# Side-chain replacements in a minibinder against a Clp protease subunit

The site on the ATP-dependent Clp protease proteolytic subunit of Bradyrhizobium poses a mixed chemical problem. Its largely helical surface places leucine, isoleucine and valine side chains among charged and polar ones, so a binder must cover nonpolar groups while accommodating neighbors that prefer water.

Target sequence: MRLLKVLGIVGGVLLVWWSFQWPSGSGDVASQQVLSIKEERDRIVLGWSGPVQEPMSERIGATLDRYKADPRRLVLILNSPGGSIQHGRQVVEAIRERHRAIDTVVDRAGVCASMCVPIFLAGERRMADPEAYFMFHEASLNSNARDDLKRQEISETDKEVLSRIVKTAVTDDLFRRDIGIRGVSTVWLAGMRKKIAGRDVWMSAQQLIDEGSGIVDGLVRASAR

Starting minibinder, 87 residues: MVRLFAKISPETMLRVLILALAILFKMNGDDDDGGDVSLPVEIFFDDDDDAEELKELLEKERDKYRIEVVEFKEDGYTALRIRMRYK

Predicted complex (target, then binder):
């Protein structure tokens, strides 16, 4: 810590160092989780990279607890492909039950996909680089549910009906409960619900602002490195 | 809301609805008790006898599930609005 203060006080150096901490060549990148903590003079910056799955809620919660008496502003920078619906809801609850405002950010190099979006929406201020990307798609069955379905002795037509019922019901619930919250446009969200039928929809933060979605509160530009 | 035309038998549709509820419960219920998880669906029938048969099958399941069924007509089709959950 103190050695970094002497050597890497310049913000650009910290951003480069943080980028090199993200493992990219060690196998399945989507399965790796990295939590970084940077204590700045006026804020504490948490960086989360990786899937929404255990132990994300515990690690975020523990970090919030560590700083519960610190008056500095908390910022959570997200870079996540999404993951478990149940775990993502646990992360949101871990943030909200502590009753401490935290800002959420998606940087230019970052992506906030799927269950990352509800976590981003848990921020008091929700900011993103104009070139940051968000992704919306239909819910899918987890691996346990898919395995259970394969074991069922029912026709392929019956499996298709079942899959459609579940995907639709879960997606509707996610849009209503987890995305359709404070400040998100109901008209925009209904449109997005239609667009994701059968495909992933990628939106830059600039596009989300231009469409009046209410997903992003404002744009922030990444500093020059 | 799930909205679909019945392309399968009423007995098969009941089995599909039960499986769908179980899947929804696994995906949502671990946060709290699963009593709040429900499956809302609207099913449209070409054959009114199939709608009646599904209603009868659902009545047999009320000892295991809380089931709300509302019959209505839309665009000349008989439809059932069904909400299912565990007791």
């Amino acid at each position: 810590m103190r050695l970094l203060k002497v050597l890497g006080i310049v913000g650009g150096v910290l951003l480069v160092w943080w980028s090199f901490q993200w493992p990219s060549g060690s196998g399945d990148v989507a399965s790796q989780q990295v939590l970084s903590i940077k204590e700045e003079r006026d804020r504490i910056v948490l960086g989360w990279s990786g899937p929404v799955q255990e132990p994300m809620s515990e690690r975020i919660g523990a970090t919030l607890d560590r700083y519960k008496a610190d008056p500095r502003r908390l910022v959570l920078i997200l870079n996540s492909p999404g993951g478990s619906i149940q775990h993502g809801r646990q992360v949101v609850e871990a943030i909200r039950e502590r009753h401490r405002a935290i800002d959420t950010v998606v940087d230019r190099a970052g992506v906030c996909a799927s269950m990352c979006v509800p976590i981003f929406l848990a921020g008091e201020r929700r900011m993103a680089d104009p070139e940051a990307y968000f992704m919306f798609h239909e819910a899918s069955l987890n691996s346990n549910a898919r395995d259970d379905l394969k074991r069922q002795e029912i026709s392929e037509t019956d499996k298709e009906v079942l899959s459609r019922i579940v995907k639709t019901a879960v997606t509707d619930d996610l849009f209503r409960r987890d995305i359709g919250i404070r400040g998100v446009s109901t008209v925009w969200l209904a449109g997005m619900r239609k667009k994701i039928a059968g495909r992933d929809v990628w939106m830059s933060a600039q596009q989300l602002i231009d469409e009046g979605s209410g997903i992003v509160d404002g744009l922030v530009r990444a500093s020059a490195r | 809301m799930v909205r679909l035309f019945a392309k399968i038998s009423p007995e098969t549709m009941l089995r599909v609805l039960i499986l769908a509820l179980a899947i929804l419960f696994k995906m949502n219920g671990d946060d709290d008790d699963g009593g709040d998880v429900s499956l809302p669906v609207e099913i449209f029938f070409d054959d009114d006898d199939d709608a009646e048969e599904l209603k009868e099958l659902l009545e047999k399941e009320r000892d295991k599930y809380r089931i709300e069924v509302v019959e209505f007509k839309e665009d000349g089709y008989t439809a059932l609005r069904i909400r299912m959950r565990y007791k």

All structures and effects described here are computed, not measured. Each mutant is made from, and compared with, the best design so far. Residues belong to the binder unless assigned to the target.

## 1. R3K + V16A

According to the structural model, R3K + V16A greatly decreases binding. Beforehand, Arg3 in the first strand makes a backbone hydrogen bond to target Arg164, and Val16 in the first helix rests against target Val161 and Leu162. The mutant cannot be placed reliably. Alanine may leave that nonpolar patch underfilled, but neither replacement is tested alone.

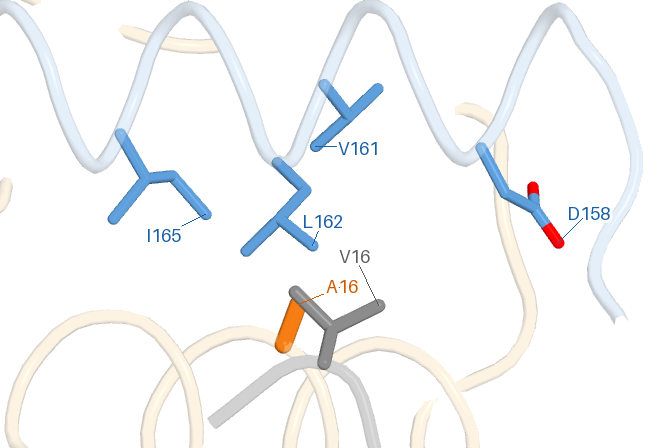
V16A, with the old side chain gray, the new one orange, and target Asp158, Val161, Leu162 and Ile165 blue. Here and below, any dashes link polar atoms that lie close in one sampled model; the description keeps to bonds found in a majority of the models.

## 2. R15I + L17M

Carrying R15I + L17M, the binder is predicted to bind far worse than the starting design. In the first helix, Arg15 hydrogen-bonds to the backbone of target Glu153 and contacts target Ile154, while Leu17 only grazes target Ile165. No dependable complex emerges, possibly because isoleucine's side chain cannot donate that bond, although L17M may contribute.

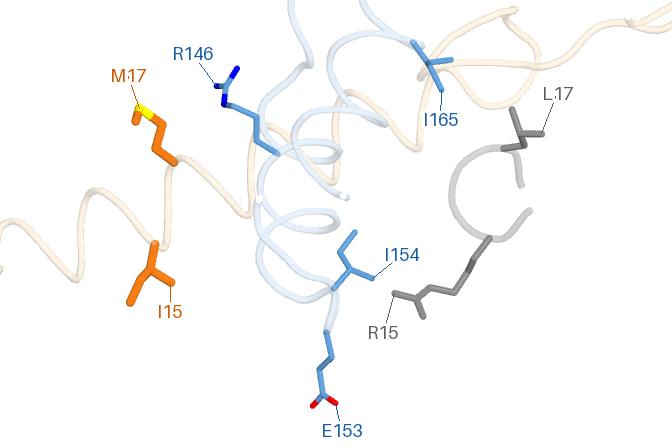
R15I + L17M laid onto the earlier pose, near target Glu153, Ile154 and Ile165.

## 3. M27Y

Following M27Y, the binder is expected to bind less tightly. Met27, in the first helix, lies against target Val170, whereas tyrosine meets target Asn144 and Ala145 and hydrogen-bonds to target Asp148. Leu24 also loses target Val170, and Asn28 its hydrogen bond to target Arg89. These losses appear to outweigh the new bond.

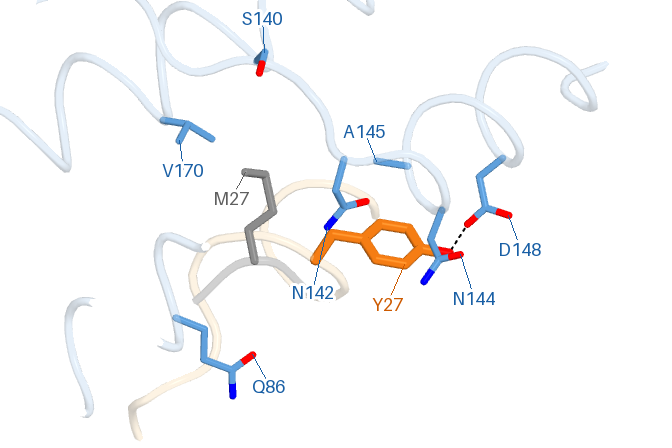
M27Y with target Asn144, Ala145, Asp148 and Val170.

## 4. A20E

Predicted affinity for A20E is severely compromised. Ala20, in the first helix, lightly touches target Leu162, Ile165 and Val166. With glutamate, the binder's position is uncertain, probably because a larger, charged group is directed at a close nonpolar surface.

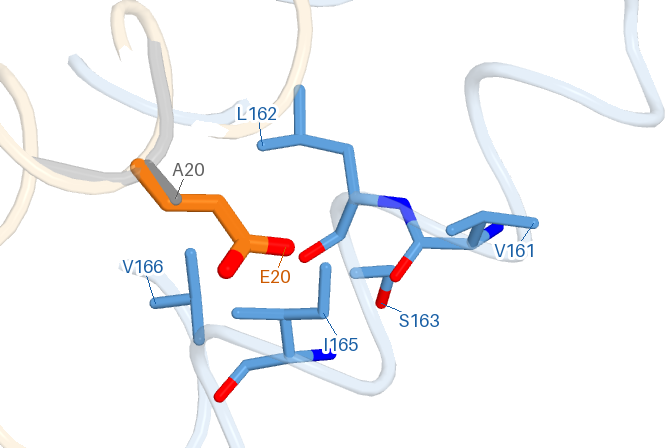
A20E laid onto the earlier pose, facing target Leu162, Ile165 and Val166.

## 5. L24I

In the model, L24I increases binding, and it is carried forward. Isoleucine keeps this helix position's contacts with target Ala169 and Val170 and adds target Val166. Ala20 now engages target Ile165 and Ile23 reaches target Asp148, although Met27 loses target Val170. Branching nearer the backbone seems to fit this patch better.

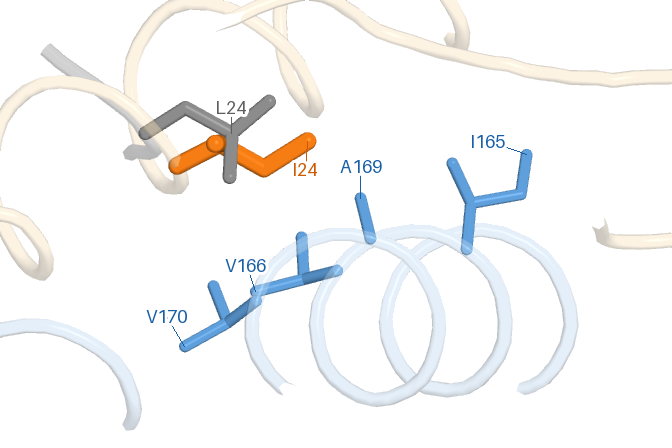
L24I with target Val166, Ala169 and Val170.

## 6. M27Y

With M27Y added to L24I, modelled binding is far worse than for the best design so far. Met27 here touches target Leu141 and Ala145. Tyrosine trades target Leu141 for Asn144 and again hydrogen-bonds to target Asp148. Ile23 loses target Ala145 and Asp148, and Arg15 loses target Ile154, suggesting that the ring unsettles the helix's packing.

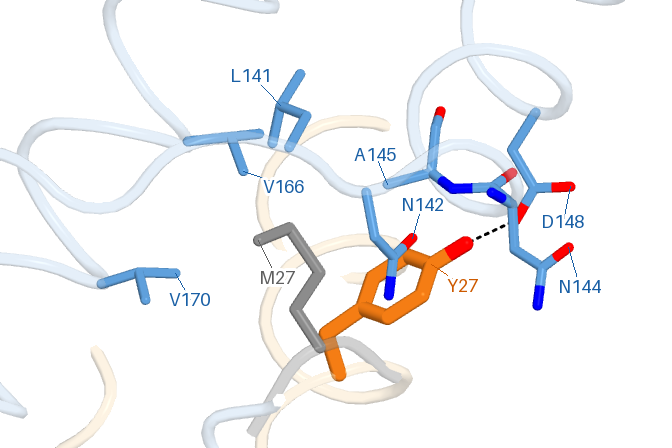
M27Y with target Leu141, Asn144, Ala145 and Asp148.

## 7. L17H + I23V

After L17H + I23V, the binder is expected to hold the target much less tightly. Leu17 only brushes target Ile165, whereas Ile23, in the same helix, contacts target Ala145, Asp148 and Val166. No reliable arrangement is found. The shorter valine, the more polar histidine or both could be responsible.

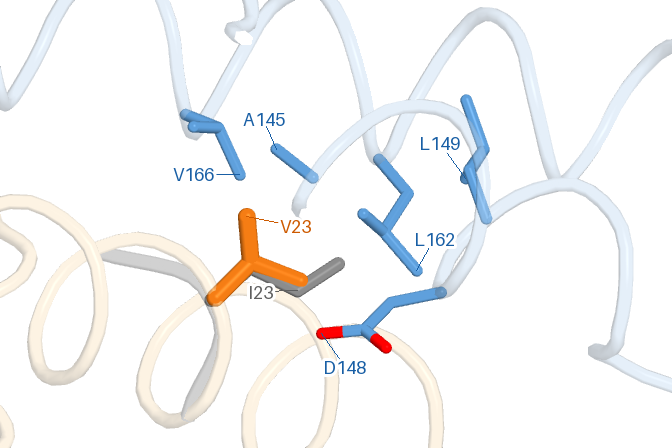
I23V laid onto the earlier pose, near target Ala145, Asp148 and Val166.

## 8. K26N

Computed affinity falls sharply with K26N. Lys26, in the first helix, forms a salt bridge with target Asp148, but asparagine makes no lasting contact. Ile23 also loses target Asp148, while Met27 regains target Val170. Lysine's reach and positive charge both seem useful here.

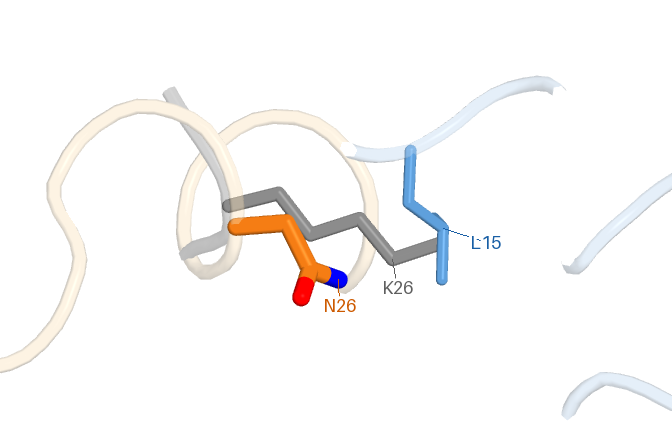
K26N with the old binder laid onto the new pose and target Leu15 drawn.

## 9. K26P

According to the model, K26P greatly decreases binding. The lysine that pairs with target Asp148 is removed again, and no binding mode is well defined. Proline lacks both the charge and a backbone amide hydrogen, so it may also distort the helix.

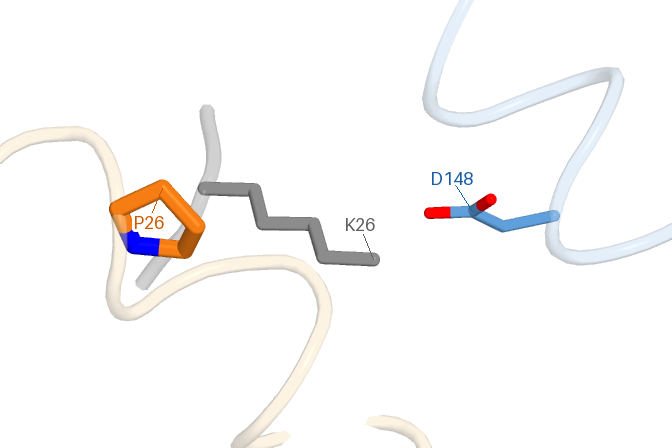
K26P laid onto the earlier pose, opposite target Asp148.

## 10. L39V

Carrying L39V, the binder is predicted to bind better than the best design so far, and the replacement joins L24I. Leu39, in the second strand, sits against target Ile165, which valine scarcely reaches. The contacts do not explain the gain, though valine's preference for strands might.

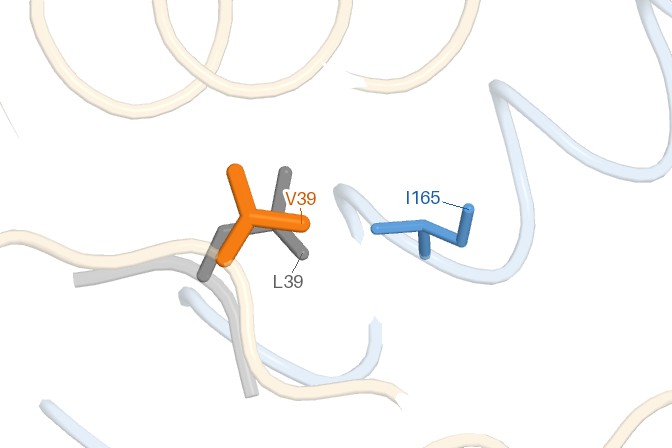
L39V beside target Ile165.

## 11. M27Y

Following M27Y on the L24I + L39V background, binding is expected to be much weaker. Met27 spans target Leu141, Ala145 and Val170. Tyrosine instead contacts target Asn144, Ala145 and Asp148, hydrogen-bonding to the last. Asn28 picks up target Val170, but Ile23 loses target Ala145. Polar contacts again appear to be a poor substitute for methionine's nonpolar ones.

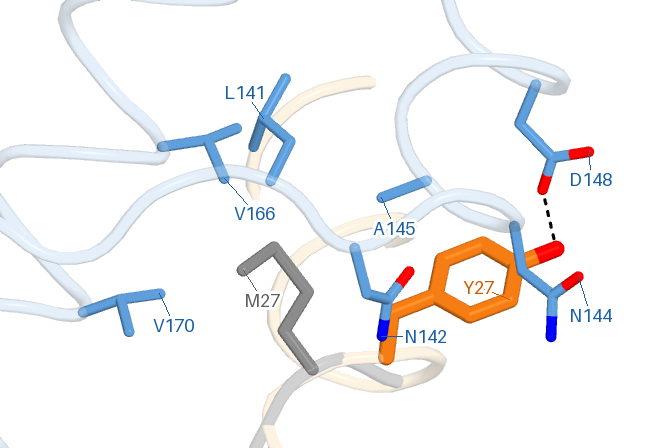
M27Y among target Leu141, Asn144, Ala145, Asp148 and Val170.

## 12. M27K

Predicted affinity for M27K is strongly compromised. The mutant has no trustworthy position on the target. Lysine is long and flexible like methionine, but its charge is probably unwelcome where Met27 meets target Leu141, Ala145 and Val170.

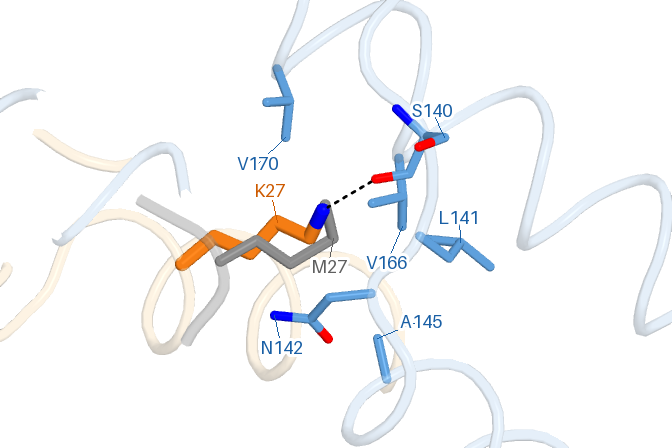
M27K with target Leu141, Ala145 and Val170.

## 13. V16A + I24Q

The model indicates that V16A + I24Q greatly decreases binding. Val16 contacts target Leu162, and Ile24 covers target Val166, Ala169 and Val170. The mutant yields no convincing complex. Shrinking one nonpolar side chain and making the other polar plausibly weakens both patches, but their shares cannot be separated.

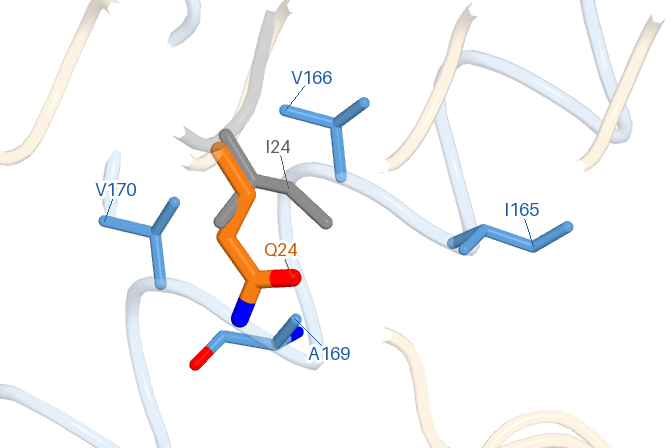
I24Q laid onto the earlier pose, against target Val166, Ala169 and Val170.

## 14. L19F

With L19F, computed binding is far worse than for the best design so far. Leu19, in the first helix, touches target Gln152 and Leu162. Phenylalanine keeps both and adds target Asp148, so lost contacts do not explain the decline. The rigid ring may be too bulky.

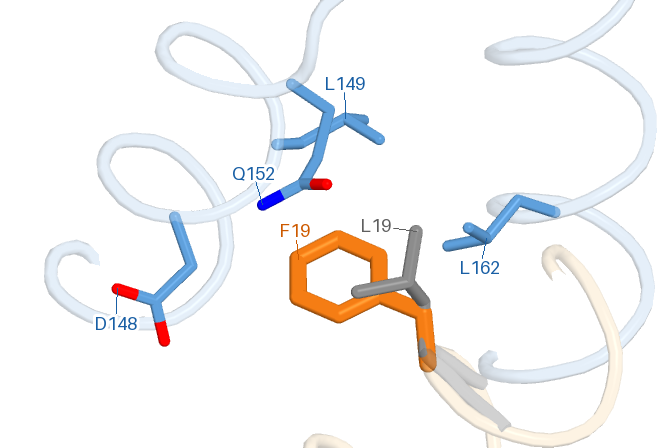
L19F with target Asp148, Gln152 and Leu162.

## 15. L19Y

Following L19Y, the binder is expected to bind much less tightly. Tyrosine retains leucine's contacts with target Gln152 and Leu162 and adds a hydrogen bond to that glutamine. Again the contacts give no clear cause, but both aromatic mutants suggest that leucine's shape fits better.

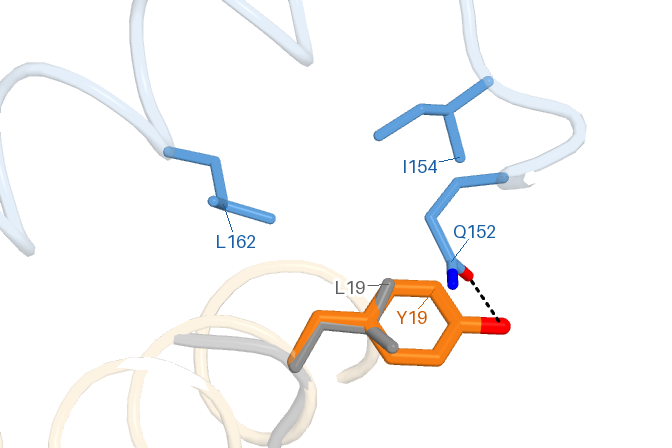
L19Y with target Gln152, Ile154 and Leu162.

## 16. V16I + D31Q

Predicted affinity for V16I + D31Q is improved, and both replacements are kept. Ile16 preserves valine's contact with target Leu162 and extends to target Asp158. Loop position 31 has no persistent target contact as either aspartate or glutamine. Fuller packing may help, as may removing a negative charge, but neither effect is isolated.

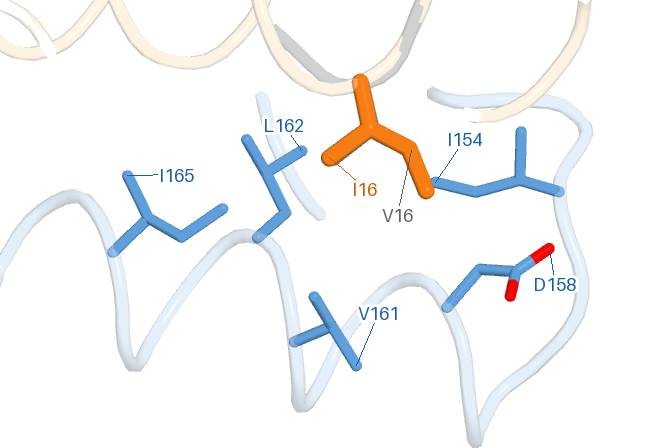
V16I with target Asp158, Val161 and Leu162.

## 17. V2A + M27Y

According to the model, V2A + M27Y decreases binding. Val2, in the first strand, contacts target Arg164, Ile165 and Thr168, and alanine loses the arginine. Of methionine's partners, Tyr27 keeps only target Ala145. Ile16 gains target Val161, Ile23 exchanges target Ala145 for Leu162, and Asn28 loses its backbone hydrogen bond to target Arg89. Reduced packing at either replaced position could account for the decline.

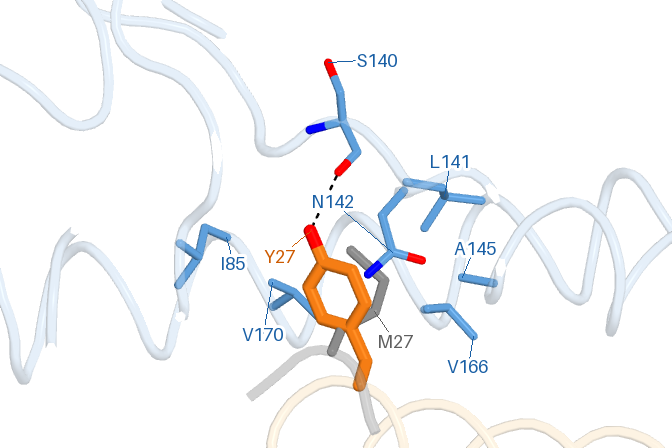
M27Y with target Leu141, Ala145 and Val170.

## 18. A20M

Carrying A20M, the binder is predicted to bind far worse than the best design so far. Ala20 sits against target Ile165, and with methionine the complex is no longer well defined. Since glutamate also fares badly, limited space seems a likelier explanation than charge alone.

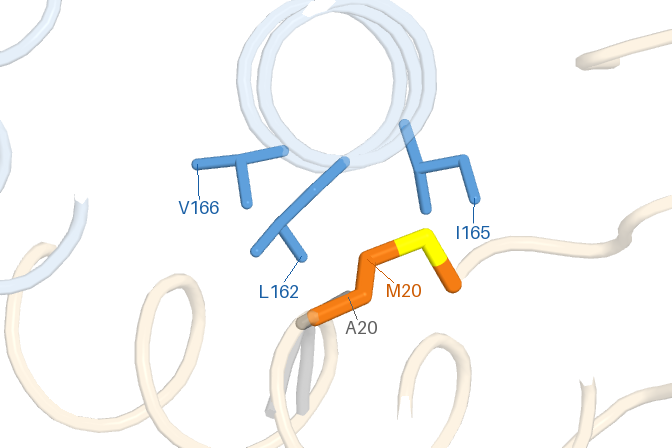
A20M laid onto the earlier pose, facing target Leu162, Ile165 and Val166.

## What the predictions favor

The best design overall carries V16I + L24I + D31Q + L39V. Its interface is modelled with confidence, and it is predicted to bind far better than the starting design.

Final sequence: MVRLFAKISPETMLRILILALAIIFKMNGDQDDGGDVSVPVEIFFDDDDDAEELKELLEKERDKYRIEVVEFKEDGYTALRIRMRYK

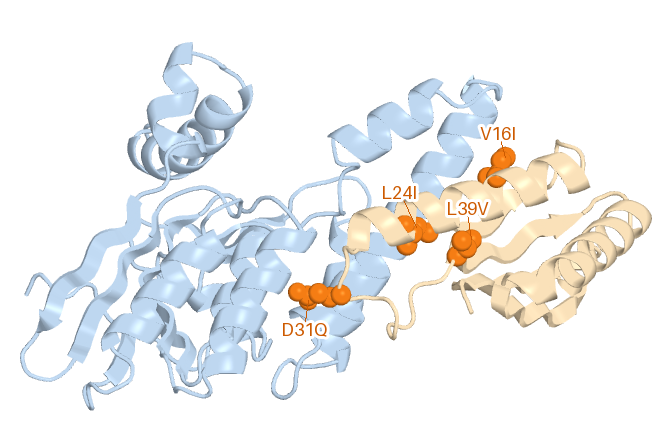
The final complex, with the target pale blue, the binder pale orange and the side chains that differ from the start as orange spheres.

The predictions favor a closely fitted, largely aliphatic helix face. Ile16 and Leu19 cover target Leu162, a small Ala20 approaches target Ile165, and Ile23 and Ile24 share target Val166. Flexible, uncharged Met27 spans target Leu141, Ala145 and Val170. From the strands, Val2, Leu4 and Val41 converge on target Ile165 and Pro40 meets target Ala169, while position 39 favors valine over leucine despite little contact.

Polar interactions complete the modelled interface. Lys26 pairs with target Asp148, Asn28 hydrogen-bonds to target Arg89, and Met1 makes a backbone hydrogen bond to target Asp172.

The predictions argue against enlarging Ala20, replacing Lys26, placing aromatic rings at 19, or putting tyrosine or lysine at 27. Less certainly, because the evidence comes from paired replacements, they disfavor shortening positions 2, 16 and 23, removing Arg15 or making position 24 polar. At this site, a well-fitted nonpolar side chain appears to be worth more than a bulkier one offering an extra hydrogen bond.